Client: The target is an HTH LytTR-type domain-containing protein from Emticicia.

Target sequence: MKNLDHTSNCIVTKSDKLKKSQIKLHCSNKFVNVPVDKIVRLEGDCNYTVVHTQNKKYISARTLKHYEGILDDSYFIRVHKSHLVNILYAKGLDIQASSSAIAFDGGKNIEISRRKVKAVIEKFDFYKKS

Starting minibinder: QMSPADRRRVDRIFGMTQDYQRQRAAVEREARRDLRHLSDRTIRFVIRVIRKVLPELADFVLRYLRAR

This is the structural model for those sequences.
Amino acid sequence: MKNLDHTSNCIVTKSDKLKKSQIKLHCSNKFVNVPVDKIVRLEGDCNYTVVHTQNKKYISARTLKHYEGILDDSYFIRVHKSHLVNILYAKGLDIQASSSAIAFDGGKNIEISRRKVKAVIEKFDFYKKS
Amino acid sequence: QMSPADRRRVDRIFGMTQDYQRQRAAVEREARRDLRHLSDRTIRFVIRVIRKVLPELADFVLRYLRAR
Repeated sequence: MKNLDHTSNCIVTKSDKLKKSQIKLHCSNKFVNVPVDKIVRLEGDCNYTVVHTQNKKYISARTLKHYEGILDDSYFIRVHKSHLVNILYAKGLDIQASSSAIAFDGGKNIEISRRKVKAVIEKFDFYKKS
Repeated sequence: QMSPADRRRVDRIFGMTQDYQRQRAAVEREARRDLRHLSDRTIRFVIRVIRKVLPELADFVLRYLRAR
């Protein structure tokens, strides 16, 4: 539910912020504006980031850290040194003693670093089980 | 470590992922122009990244590397 602008930024609903936002992806020789609510996950490789959206995938000439700094950390959680995920698209968690993963559509499982597991569970439970 | 010139070449190749489906032959010709200046190490990095987005173009680049 969209929240009113006269409230503090802390009260803006999770969906309102995603619906209103676009980010600029720095791709090759051009910039591409992408609606934030279409971004499923971002994957870093060196100084480049692969941005996975519902429709297509982009290779951006910016680091994962760059995008982590501009995307809303209420929804985008760093689950691994190479993975920043939109928790609203997560389908489930596979938590095991040896390794843990967060699942997305198409059977894609993304590894969760051991030190991130507790925070990821708390975030998933907050948004997906409430 | 990429030189500035090589970085521009890699960036151009990454941009080709958006046009490959429509213009395969033309994209492959353009890619060869940049690939010939890149080291094997840089080409392997290009393959690794492109494979996540467009496996068909990554297969082409891999075939180029193997034939080199």

Consultant: All the structures and binding effects discussed here are computed predictions, not measurements.

Client: The first round is F14S, in the binder's first helix. What happens?

Consultant: The variant is predicted to bind much more weakly. Phe14 rests against the target's Tyr48 and Ile59, whereas with serine no reliable binding pose emerges. A small polar side chain probably cannot cover that hydrophobic patch. The starting design remains the parent sequence, the basis for further edits.

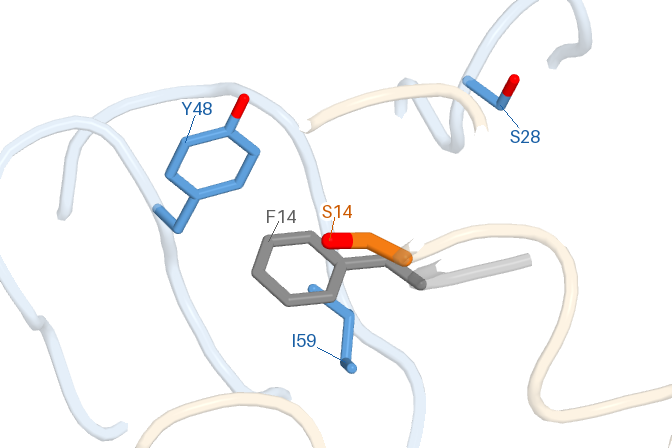
F14S, with the old side chain in gray, the new one in orange, and target residues Ser28, Tyr48 and Ile59 in blue. Each close-up shows one of several predicted models, with close polar atoms joined by dashes; the discussion ignores those that don't recur across predictions.

Client: What about F45R with I50V, both in helix 3?

Consultant: The modelled interface deteriorates, so neither is kept. Phe45 lies against the target's Cys46 and Tyr48, while Ile50 only grazes target Ile59. The variant cannot be placed with confidence. Putting a charge where the ring sat is a plausible cause, though this round cannot separate the edits.

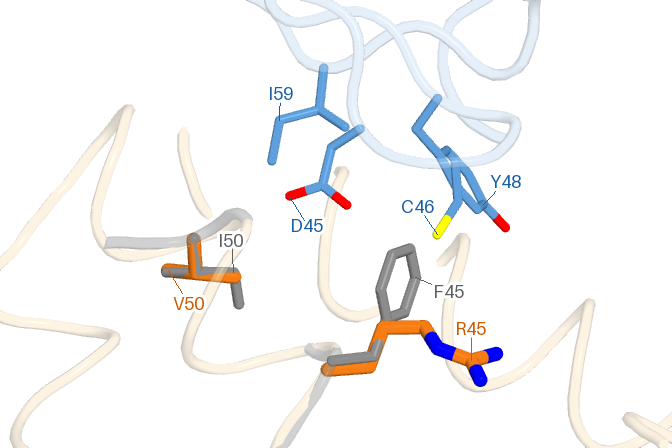
F45R and I50V beside target Asp45, Cys46, Tyr48 and Ile59.

Client: And Q18L, in helix 1?

Consultant: This design is predicted to bind more tightly and becomes the parent sequence. Gln18 hydrogen-bonds to the target's Lys56 and the backbone of Lys57; leucine instead nestles against target Tyr58. Covering that aromatic surface may be worth more than hydrogen bonds that compete with water.

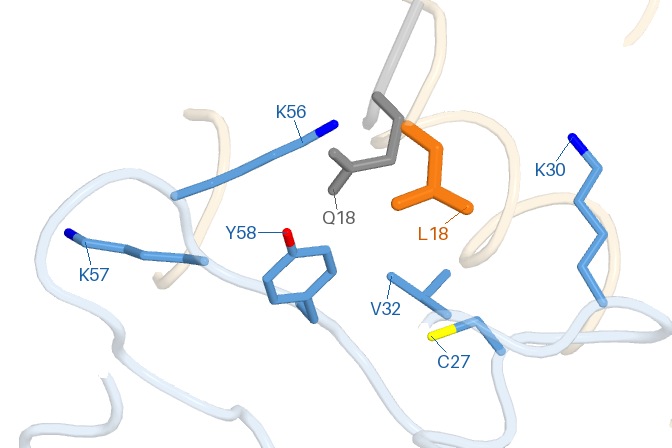
Q18L among target Val32, Lys56, Lys57 and Tyr58.

Client: How does F14W fare?

Consultant: Much weaker binding is predicted, and Phe14 stays. Its packing with target Tyr48 and Ile59 gives way to an uncertain pose. Tryptophan is also aromatic but bulkier, so the site seems to select for fit as well as hydrophobicity.

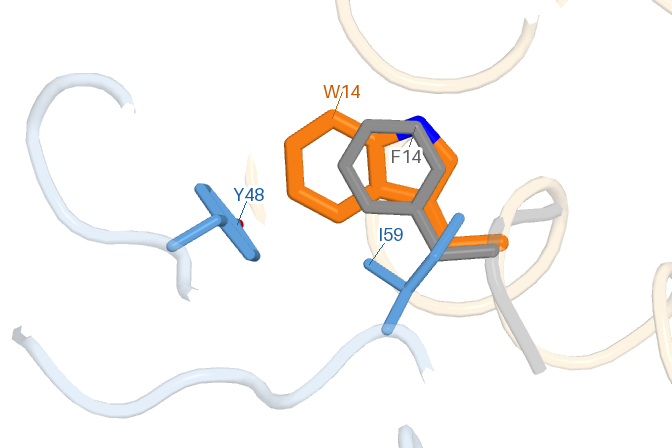
F14W next to target Tyr48 and Ile59.

Client: Suppose F14I is paired with K52W, in helix 3?

Consultant: The modelled interface deteriorates sharply, and both are dropped. Binder Lys52 ordinarily forms salt bridges with the target's Glu43 and Asp45 and leans on its Val50. Tryptophan cannot supply that charge, and isoleucine lacks Phe14's ring. Either loss could explain why no dependable pose appears.

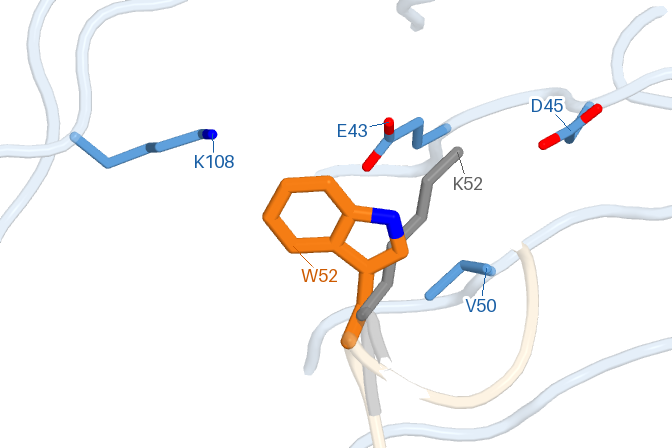
K52W, overlaid on the earlier design's pose, with target Glu43, Asp45 and Val50.

Client: What comes of V27N, in helix 2, together with I50V?

Consultant: The modelled interface improves, and both edits enter the parent sequence. The contacts do not explain why. Neither valine nor asparagine at binder position 27 touches the target consistently, and the binder's new Val50 skims target Ile59 just as isoleucine did.

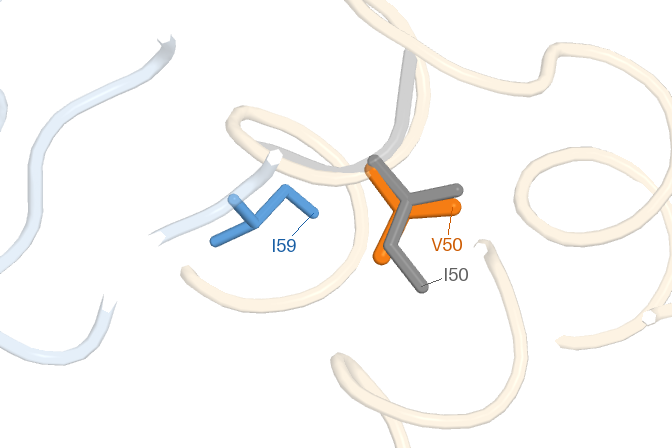
I50V near target Ile59.

Client: What does F45H do alone?

Consultant: It is predicted to bind more weakly, so Phe45 is retained. Histidine still sits against target Cys46 and Tyr48, but its ring is smaller and more polar, probably making it a poorer partner for the same surface.

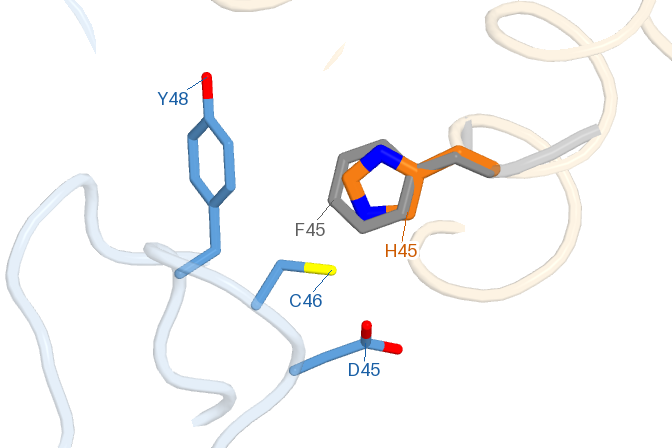
F45H with target Asp45, Cys46 and Tyr48.

Client: And a round combining V10L, in helix 1, with F45S?

Consultant: Predicted binding is far weaker, and the parent sequence stands. Leu10 presses on target Tyr48, which Val10 only brushed, but Ser45 loses Tyr48 and hardly reaches target Cys46. Binder Val53 also slips off target Val50. New backbone hydrogen bonds appear with the target's Tyr48, Lys57 and Ala61, yet the added contacts apparently cannot offset the lost packing.

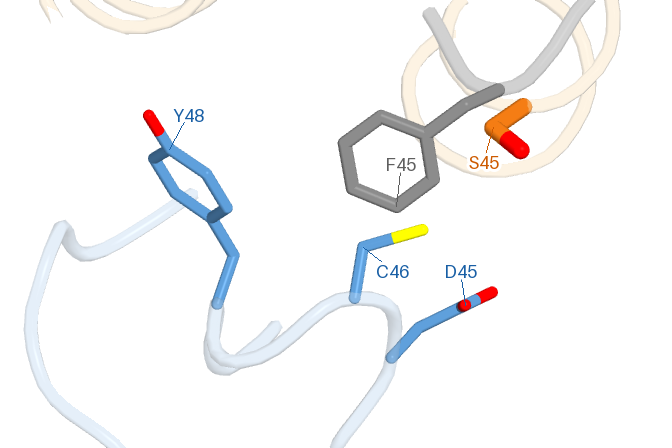
F45S beside target Asp45, Cys46 and Tyr48.

Client: What if F45H comes with K52G?

Consultant: The modelled interface deteriorates severely, and neither is adopted. No trustworthy pose remains. Since F45H alone is less damaging, K52G appears to add to the harm. Glycine cannot form the salt bridges to target Glu43 and Asp45, and it may also loosen the helix.

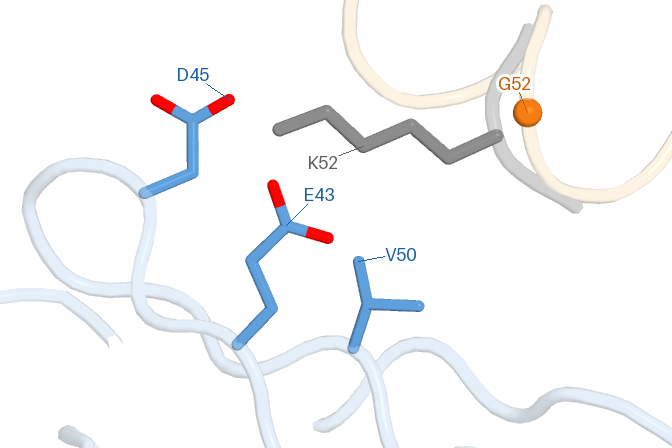
K52G with target Glu43, Asp45 and Val50.

Client: How about F45L by itself?

Consultant: That variant is predicted to bind much more weakly and is set aside. Where phenylalanine covers target Cys46 and Tyr48, leucine makes only glancing contact with target Asp45 and Cys46. Hydrophobicity alone seems insufficient, and histidine's milder penalty suggests that a flat side chain matters.

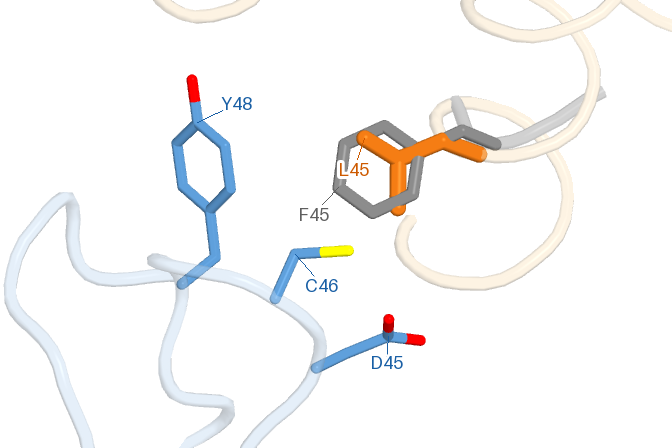
F45L near target Asp45, Cys46 and Tyr48.

Client: And L18Q together with F45L?

Consultant: The modelled interface deteriorates greatly, so Leu18 and Phe45 remain. Gln18 recovers its hydrogen bonds to target Lys56 and Lys57 but gives up Tyr58. Here Leu45 does reach target Cys46 and Tyr48, and binder Arg48 and Lys52 add contacts. Still, both Gln18 and Leu45 fare worse in single comparisons, so touching the same residues need not mean fitting equally well.

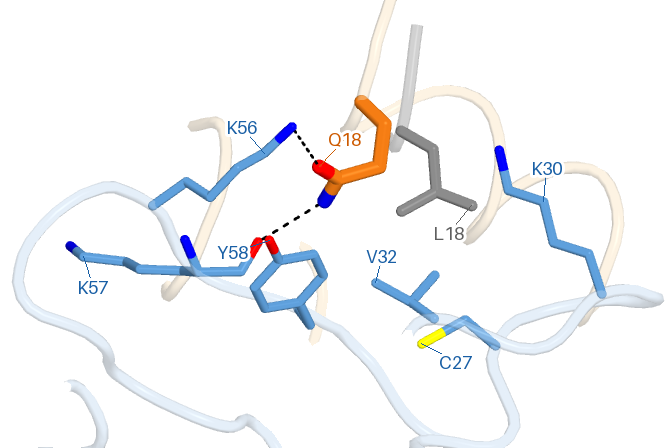
L18Q among target Val32, Lys56, Lys57 and Tyr58.

Client: What follows from D40N, in helix 3, and L54E, in a loop?

Consultant: The design is predicted to bind much more tightly, and both edits join the parent sequence. Neither position has a lasting target contact before or after, although binder Leu18 now also meets target Val32. An indirect effect on the binder's shape or charge distribution is possible, but the contacts leave the size of the gain unexplained, and neither edit can be credited alone.

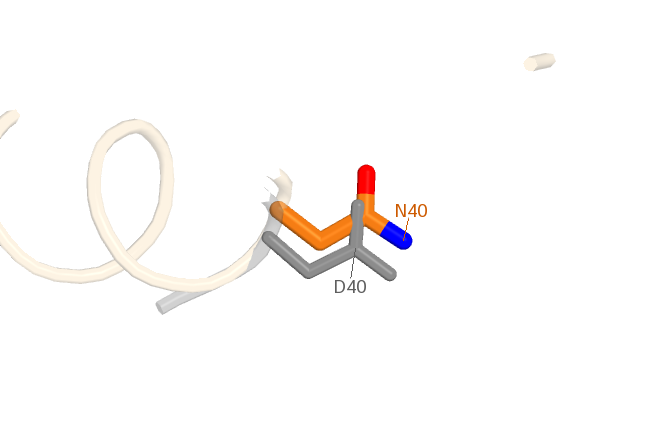
D40N, with no target residue close enough to be drawn.

Client: What about V50M and V53Y, in the binder's third helix?

Consultant: Binding is predicted to be far weaker, so both valines stay. Binder Val53 tucks against the target's Val50, Lys57 and Ile59, while binder Val50 sits at the fringe of Ile59. With both enlarged, the binder's placement becomes uncertain. Tyrosine may crowd a snug site, though methionine could contribute.

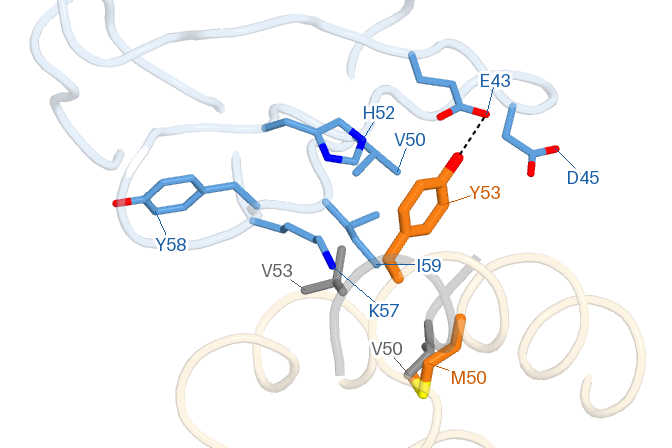
V53Y and V50M with target residues including Val50, Lys57 and Ile59.

Client: How does a round with D11M and T17S, both in helix 1, turn out?

Consultant: The modelled interface deteriorates markedly, and the pair is discarded. Met11 keeps Asp11's backbone hydrogen bond with target Ser28 and packs against Ser28 and Ala61, but loses the hydrogen bond to target Tyr48. Ser17 retains Thr17's faint contact with target Ile59 but not Lys56, and binder Leu18 leaves target Val32. The lost bond to Tyr48 may matter, but the edits are not separated.

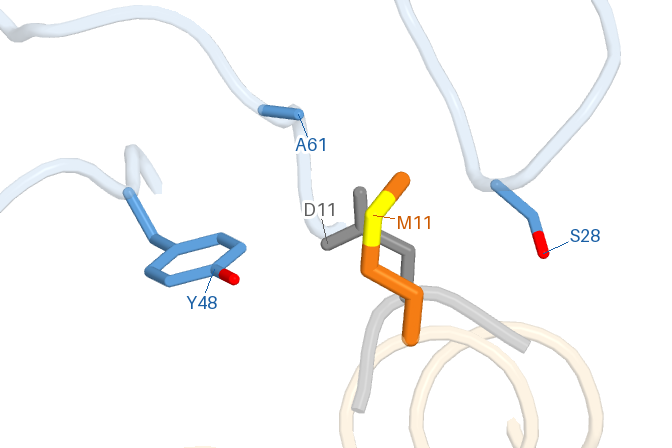
D11M beside target Ser28, Tyr48 and Ala61.

Client: And L18E with R48L, in helices 1 and 3?

Consultant: This pair is predicted to bind much more weakly, leaving the parent sequence as it is. Leu18 lies among the target's Cys27, Val32 and Tyr58, and Arg48 forms a salt bridge with target Asp45. The variant has no convincing pose, perhaps because it puts a charge on a nonpolar patch while removing one from beside an acid.

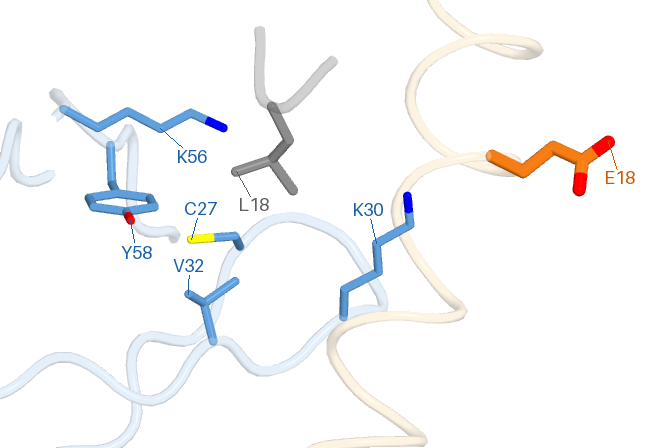
L18E, overlaid on the earlier design's pose, with target Cys27, Val32 and Tyr58.

Client: What does R7K do, in helix 1?

Consultant: Predicted binding is essentially unchanged, and Arg7 is kept. Arginine lies along target Tyr48 and hydrogen-bonds to it, whereas lysine only brushes Tyr48 and Ala61. Those arginine contacts seem dispensable, at least when the positive charge remains.

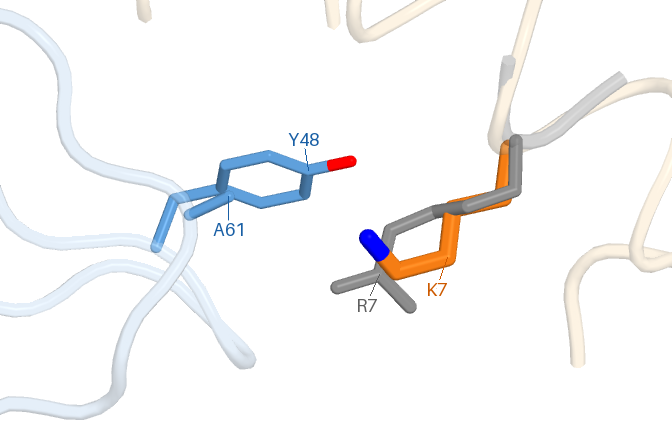
R7K near target Tyr48 and Ala61.

Client: Which design ranks highest overall?

Consultant: The one carrying Q18L, V27N, D40N, I50V and L54E. It is predicted to bind far more tightly than the start, with a confidently modelled interface.

Final sequence: QMSPADRRRVDRIFGMTLDYQRQRAANEREARRDLRHLSNRTIRFVIRVVRKVEPELADFVLRYLRAR

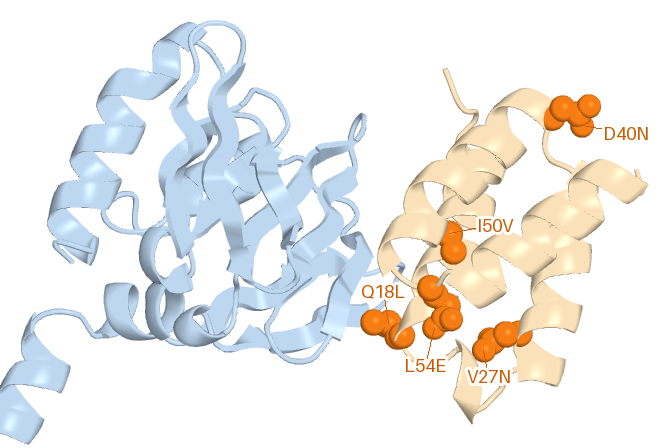
The final complex, with the target in pale blue, the binder in pale orange and side chains that differ from the start as orange spheres.

Client: So what does this target want from a binder?

Consultant: The predictions favor phenylalanine at binder positions 14 and 45, both against target Tyr48, with Ile59 and Cys46 alongside. Every variant replacing either ring fares worse. At position 18 they prefer leucine to glutamine, facing the target's Cys27, Val32 and Tyr58.

With less certainty, since the evidence comes from paired edits, they favor positive Arg48 and Lys52 opposite the target's acidic Glu43 and Asp45 patch, a compact Val53, and Asp11 hydrogen-bonding to target Tyr48. Positions outside the interface can matter too, for reasons the contacts do not reveal. The models argue against resizing the two phenylalanines, putting charges on the nonpolar patches, crowding position 53 or removing the salt bridges.